Client: Which surface does the binder cover? The target is a Streptomyces sporulation and cell division protein, and the binder is a 94-residue helical minibinder.

Target: MSIPSLPDQGMCPFGKDITVALFVKMILSSTEAVPLPARFVYDACQPYSVRLEFPHPDGDDVTRWVFARELLDAGLRRRVGEGDIRIWPPCRCCGRVDIRLLLCGTTGSALVAEPRRPLQEWLERTWEAVPPGKESALIDWDSAFQGLFP

Starting binder: MSFEELLEQAEEAWEEYKKTGDMTAFIRYVKLLAQMLKIANKEEAKELLKMAKEALREYRKYYRKNGIPGGSKKYTILFDLIKALADKAEKKLK

The predicted pose of the binder on its target:
Amino acid sequence: MSIPSLPDQGMCPFGKDITVALFVKMILSSTEAVPLPARFVYDACQPYSVRLEFPHPDGDDVTRWVFARELLDAGLRRRVGEGDIRIWPPCRCCGRVDIRLLLCGTTGSALVAEPRRPLQEWLERTWEAVPPGKESALIDWDSAFQGLFP
Amino acid sequence: MSFEELLEQAEEAWEEYKKTGDMTAFIRYVKLLAQMLKIANKEEAKELLKMAKEALREYRKYYRKNGIPGGSKKYTILFDLIKALADKAEKKLK
């Protein structure tokens, strides 16, 4: 089952986002998990970042998390964290085969699990598009700061 | 403008942000760090890397404190710029 892609909102002159849409499992307890539609988005105009987006049923809103591309990539192989985001790779000892992300918000935490292979393949596409060390050439500092001020 | 003059302005912006919580002051701070990095030597870049890492911690604190549901696209741009500052500062240390 595939999740329909949202319309491309591309404001970036370097091309369209690189997106993978998938169902993650939101883990509610030791015995409960629910499927949740999600997408991982890479935008070359924010070349150091990846976004994890959860679309809302109302159509226009998304719940959005941002973290380093390098952090997600490292999380495929070892436990890593950055502030309120923790990532665990699959665990051979207990047989767990998914990647887990802990997302700590103001009102609570969400633990989501997703398959490693689609995520790894998507990351490979991002590295092919913007290789390591080539990120800084894509930042228009003046334009980016101008967009941040009221 | 000299590195020292920019540093003074950055320190003022940081103090304004800490006193007021005004994100405009925080964004100005990050912009001043970017300007400083353009002219920094290796010793100054080492200090800028520390400042960029502190800015990232403050970004995450602000994000958590204000409960930005879904994280606005504006603030994802700011995250990326802070990571870019750290990367450029690290590259100058070589």

Consultant: Binder helices 2 and 4 cover a hydrophobic patch made of target Trp141, Phe145, Leu148 and Phe149. Helix 4 continues across target Gln46, Tyr48, Ser49 and the strand from Val66 to Ala68. Every structure and outcome here is a prediction from modeled complexes, not a measurement.

Client: So if I introduce I27D+K31R+Y59E, does binding go down?

Consultant: Yes, predicted binding drops sharply. In the parent, our best design so far, Ile27 touches target Leu148 and Phe149, Lys31 lies against target Phe145, and Tyr59 only grazes target Val66. The candidate has no reliable pose. Aspartate on that oily patch is a plausible culprit, though not an isolated one.

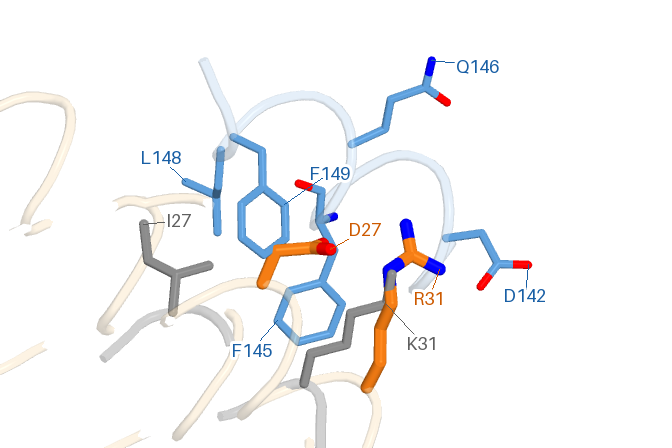
K31R and I27D overlaid on the parent's pose near target Phe145, Leu148 and Phe149, with old side chains gray, new ones orange and target residues blue. These views use one predicted model apiece and draw its polar contacts as dashes; the text goes by what most predictions agree on, which may be fewer bonds.

Client: Does the K83M+D87H+K88E variant weaken or strengthen the association with the target?

Consultant: It is predicted to strengthen it, and becomes the parent. Met83 gives up lysine's salt bridge to target Glu82 but touches target Ala68 as well as Tyr48. His87 trades a hydrogen bond to target Tyr48 for one to Glu70, and removes a negative charge near target Glu135. Glu88 leaves target Trp141 to hydrogen-bond with Ser136. Any of these could contribute.

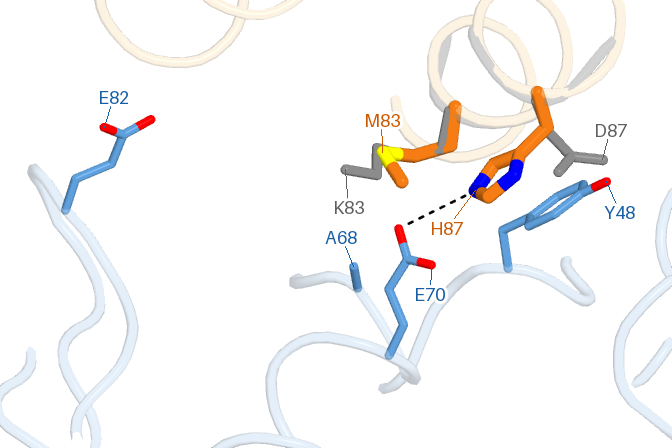
K83M and D87H beside target Tyr48, Ala68, Glu70 and Glu82.

Client: What happens to affinity when G70D+L81N is introduced?

Consultant: Predicted affinity falls steeply. Leu81 in helix 4 nestles among target Trp141, Ala144 and Phe145, whereas polar Asn81 keeps only Phe145. Asp70, replacing a loop glycine, brings its charge near target Asp61. Both lost packing and repulsion may be responsible.

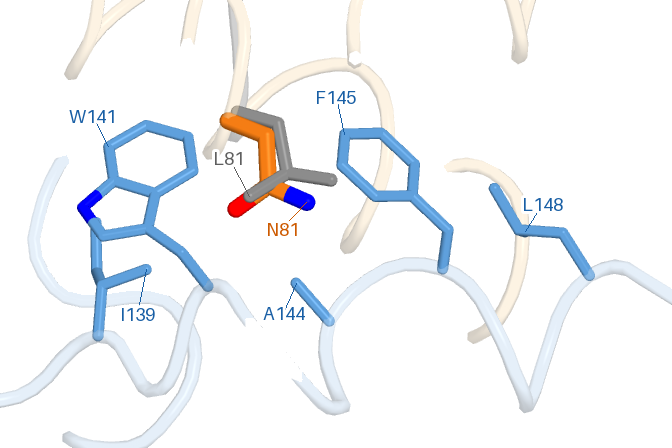
L81N among target Trp141, Ala144 and Phe145.

Client: Could R28F+K31Q+A84S weaken the interaction?

Consultant: Yes, it likely weakens it. Phe28 still meets target Phe149, Gln31 target Phe145 and Phe149, and Ser84 target Tyr48 and Trp141. A hydroxyl may suit that aromatic niche less than alanine's methyl. Nearby, binder Met83 loses its packing and His87 its bond to target Glu70.

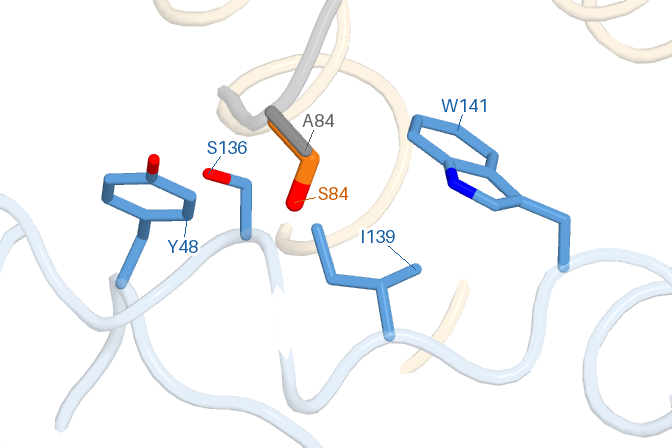
A84S beside target Tyr48 and Trp141.

Client: Would swapping the parent for V30R+K31H+F79Y improve our hit?

Consultant: No, it is a large predicted setback, with no dependable pose. The parent's Val30 and Lys31 cover target Phe145, while Phe79 rests on target Ser49 and Val66 to Ala68. Burying arginine's charge or tyrosine's hydroxyl could be costly, but there are no new contacts to judge by.

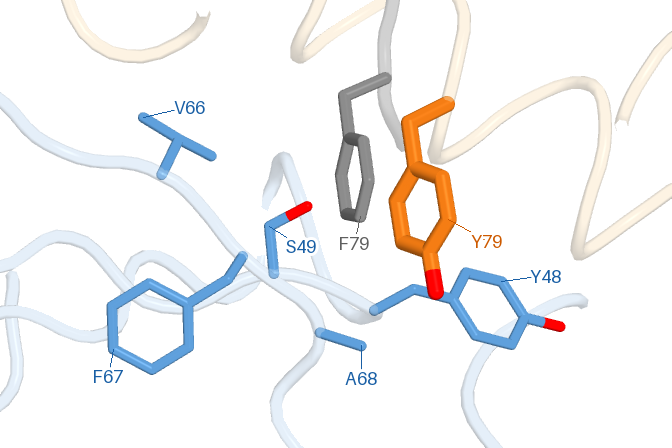
F79Y near target Ser49, Val66, Phe67 and Ala68.

Client: Suppose A34F+P69A+E88L were introduced. What would happen to binding?

Consultant: It would probably weaken. Leu88 touches target Ser136 and Trp141 but cannot make glutamate's hydrogen bond. Phe34 keeps alanine's partners, target Trp141 and Phe145, yet binder Leu85 loses Trp141, perhaps through crowding. Neither proline nor alanine at loop position 69 steadily touches the target.

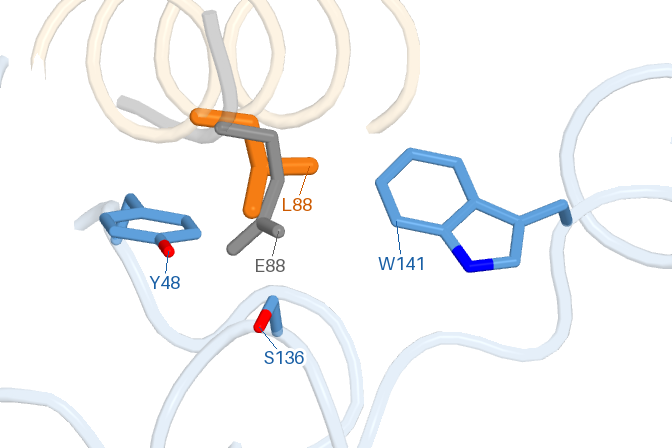
E88L near target Ser136 and Trp141.

Client: If I introduce K31V+D80Q+L81I, does binding go down?

Consultant: Yes, a large drop is predicted. Val31 keeps lysine's partners and Ile81 adds target Leu148. Gln80, longer than aspartate, gains a hydrogen bond to target Gln46 but loses the one to Ser49's backbone. The pose shifts and helix 2 sheds contacts with target Phe145 and Phe149, suggesting the new shapes seat the binder less well.

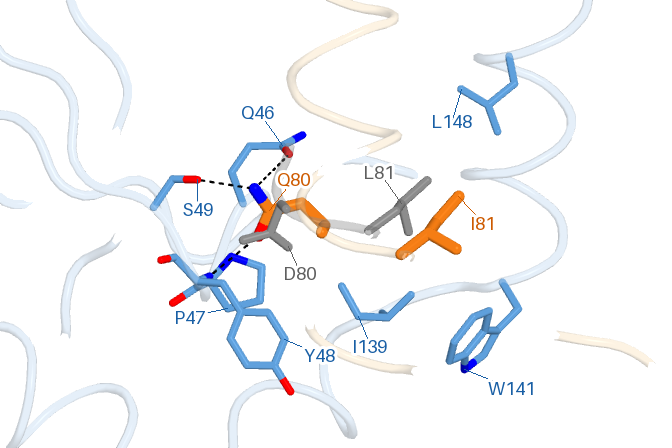
D80Q and L81I near target Gln46, Tyr48, Ser49 and Trp141.

Client: Does Y63M+D80N weaken or strengthen the association?

Consultant: It strengthens it in the prediction, so both mutations join the parent. Asn80 keeps aspartate's hydrogen bonds to target Ser49 and the Tyr48 and Ser49 backbone, and adds one to target Gln46. A neutral amide of the same length may be easier to bury. Met63 in helix 3 loses tyrosine's bond to the target Arg64 backbone, and its share in the result is unknown.

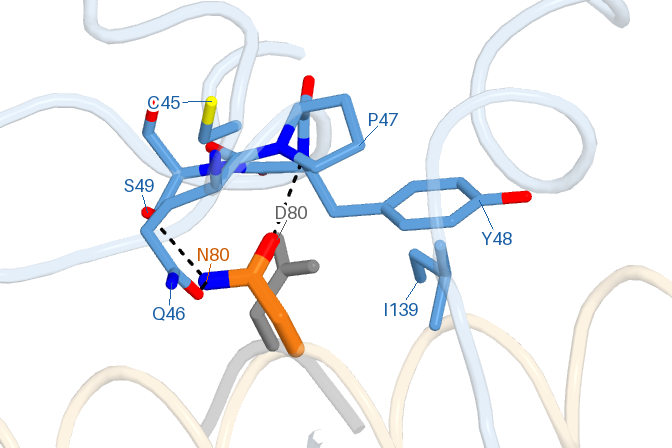
D80N beside target Gln46, Tyr48 and Ser49.

Client: What happens to affinity with L78Q+L81V?

Consultant: Computed affinity falls. Gln78 still touches target Leu148, but puts a polar group where leucine was. Shorter Val81 retains target Trp141 and Phe145 without reaching Ala144, and binder Thr24 and Arg28 lose target Phe149. The hydrophobic patch seems less well covered.

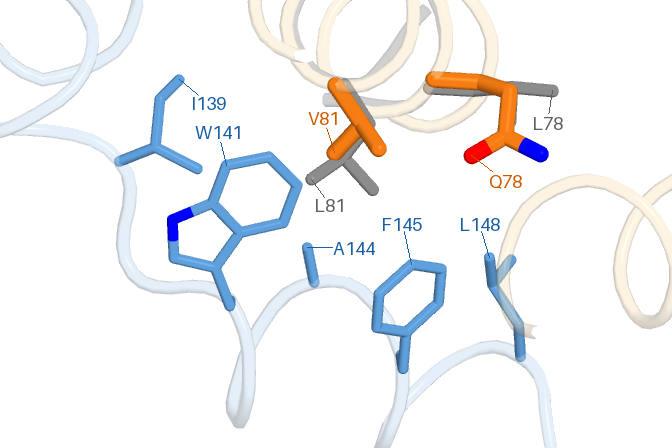
L81V and L78Q near target Trp141, Ala144, Phe145 and Leu148.

Client: Could Y17F+K31Y weaken the interaction?

Consultant: Unlikely; it should stay similar, and the parent stands. Position 17 in helix 1 has no lasting target contact either way. Tyr31 covers target Phe145 and Phe149 as lysine did, so a ring may offer little beyond lysine's hydrocarbon stem.

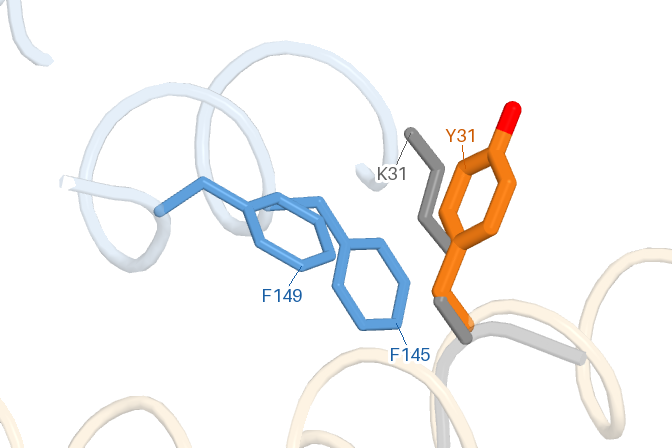
K31Y against target Phe145 and Phe149.

Client: Would swapping the parent for I27V+K31Y improve our hit?

Consultant: No, it is predicted to be a lateral change. Val27 is smaller than isoleucine but still hydrophobic, and keeps target Leu148 and Phe149. Tyr31 here touches only target Phe145. This edge appears to tolerate modest reshaping.

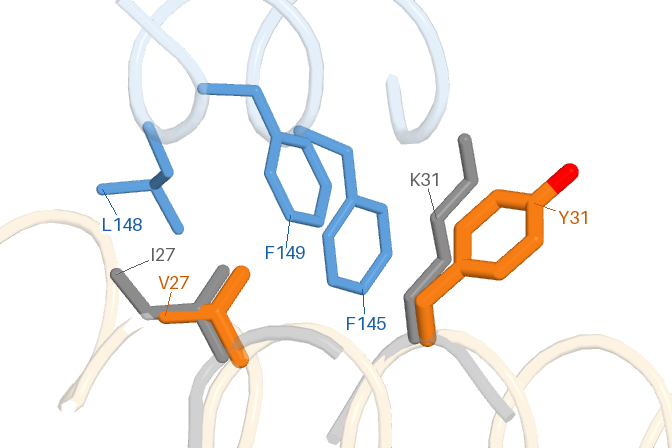
I27V and K31Y beside target Phe145, Leu148 and Phe149.

Client: Suppose F79H+N80Q+A84G were introduced. What would happen?

Consultant: Binding would probably weaken greatly. His79 stays on the target strand and hydrogen-bonds to Ser49, but Gln80 loses all of asparagine's hydrogen bonds. Gly84 hardly reaches target Tyr48 and Trp141, and glycine also tends to loosen helices. Those losses plausibly outweigh the new bond.

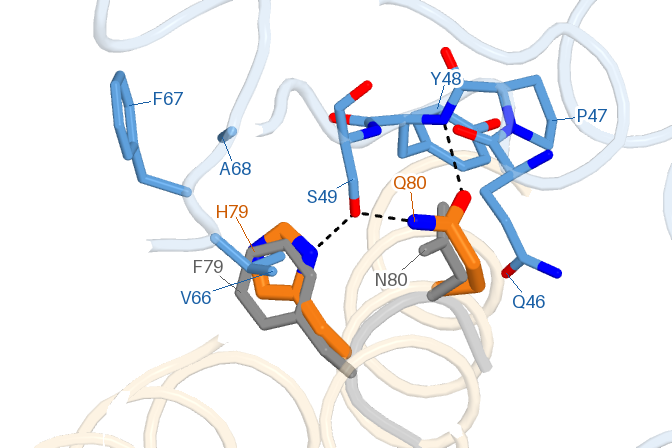
N80Q and F79H near target Gln46, Tyr48, Ser49 and Phe67.

Client: So if I introduce F79E+A84L+E88D, does binding go down?

Consultant: Yes, it is expected to drop a long way, and the pose shifts. Glu79 touches only target Val66, abandoning phenylalanine's seat on Ser49, Phe67 and Ala68. Leu84 adds target Ile139, and Asp88 keeps the bond to target Ser136. A charge replacing the ring, or extra bulk at 84, could displace helix 4.

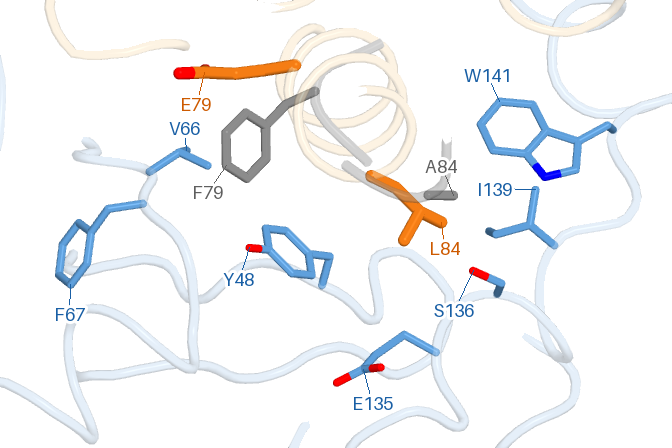
A84L and F79E near target Tyr48, Val66, Ile139 and Trp141.

Client: Does V30Y+L81Y+A84W weaken or strengthen the association?

Consultant: It weakens it severely in the model. Tyr30 loses valine's contact with target Phe145, Tyr81 loses target Ala144, and Trp84 extends to target Ser136. Binder Ala34 also leaves target Trp141. The rings may be too large for spaces already lined with aromatics.

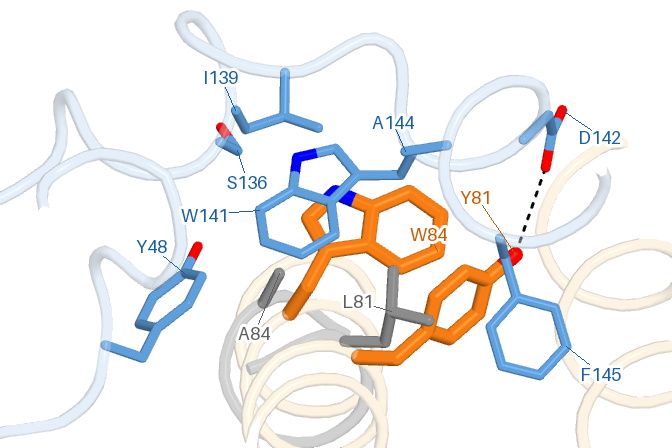
L81Y and A84W among target Tyr48, Trp141 and Phe145.

Client: What happens to affinity with V30I+F79Q+N80L?

Consultant: Predicted affinity plunges, and no trustworthy pose emerges. Ile30 is a mild change beside target Phe145. Gln79, however, removes the ring from the target strand, and leucine's side chain cannot replace Asn80's hydrogen bonds. I suspect those two.

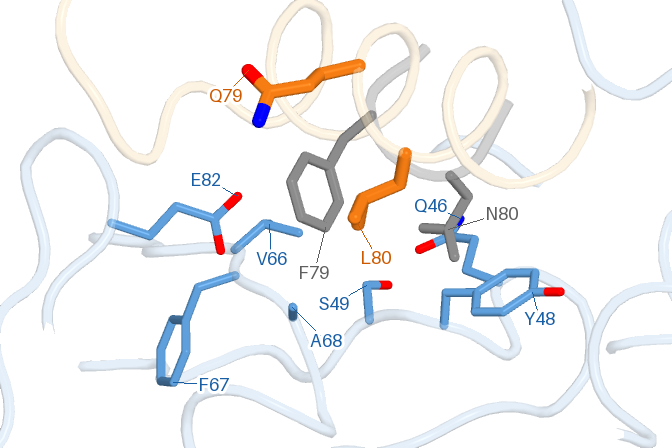
N80L and F79Q near target Gln46, Tyr48, Ser49 and Phe67.

Client: Could G70W+F79W weaken the interaction?

Consultant: Yes, it likely does. Where glycine only brushed the target, Trp70 meets its Trp65, Val66 and Asp84, hydrogen-bonding to the last. Trp79 trades target Phe67 for Tyr48, while binder Asn80 loses its packing against Tyr48. The added bulk may disturb the existing fit.

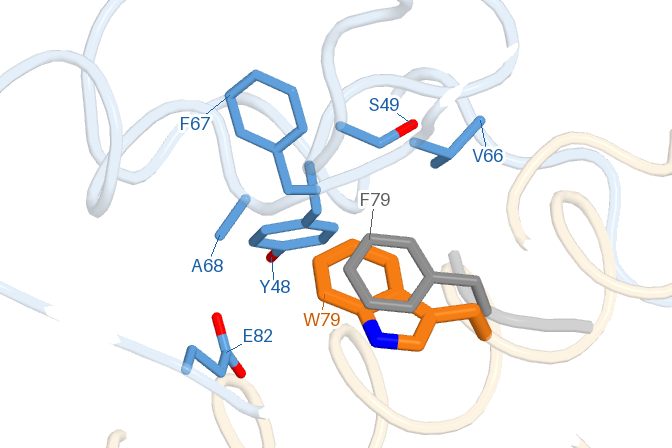
F79W beside target Tyr48, Ser49, Phe67 and Ala68.

Client: Would swapping the parent for A34L+L78V improve our hit?

Consultant: No, the prediction is a setback. Leu34 keeps target Trp141 and Phe145, and Val78 keeps target Leu148. But binder Leu85 loses Trp141, as it did alongside Phe34, hinting that larger residues at 34 crowd it.

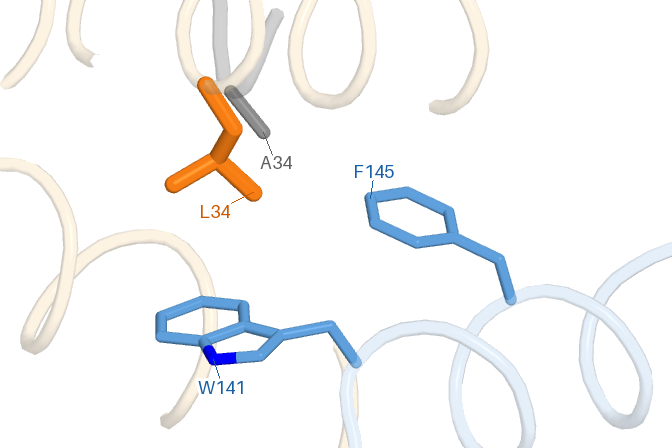
A34L against target Trp141 and Phe145.

Client: Suppose K31Y+I77T were introduced. What would happen?

Consultant: Probably little change at all, so the parent stays. Thr77, branched like isoleucine, keeps target Ala144 and Leu148 and adds a hydrogen bond to target Gln46, perhaps offsetting its lower hydrophobicity. Tyr31 retains lysine's partners.

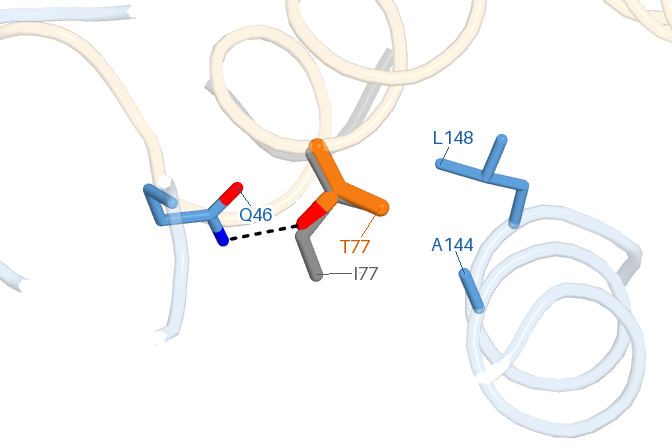
I77T beside target Gln46, Ala144 and Leu148.

Client: Which design comes out best, then?

Consultant: The one carrying Y63M+D80N+K83M+D87H+K88E. It is predicted to bind far better than the start, with a confidently modeled interface.

Final binder: MSFEELLEQAEEAWEEYKKTGDMTAFIRYVKLLAQMLKIANKEEAKELLKMAKEALREYRKYMRKNGIPGGSKKYTILFNLIMALAHEAEKKLK

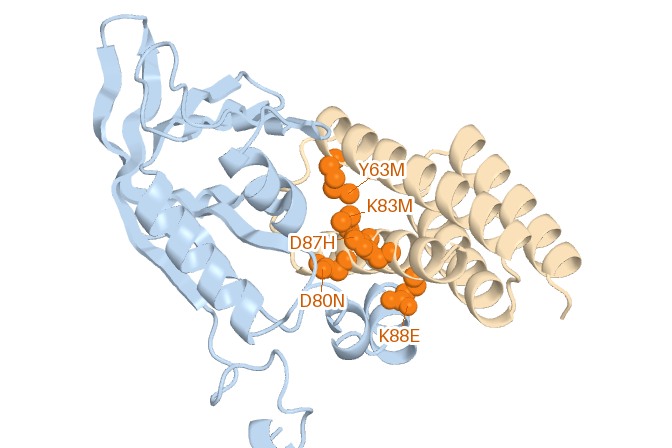
The final complex, with the target pale blue, the binder pale orange and the changed side chains as orange spheres.

Client: What does this target want from a binder?

Consultant: The predictions favor closely fitted hydrophobic side chains over target Trp141, Phe145, Leu148 and Phe149: binder Leu81, Leu78, Val30 and isoleucine or valine at 27, with small alanines at 34 and 84. They favor Phe79 on the target strand, and a short hydrogen-bonding residue at 80, asparagine in the best design, facing target Gln46, Tyr48 and Ser49. Further along helix 4, Met83, His87 and Glu88 do well together against target Tyr48, Glu70 and Ser136. Position 31 accepts tyrosine, and 77 threonine.

Since mutations come in groups, blame on any one is tentative. Still, the predictions advise against charges at 27, 30 or 79, polar residues at 78 or 81, glutamine or leucine at 80, and extra bulk at 34, 81 or 84.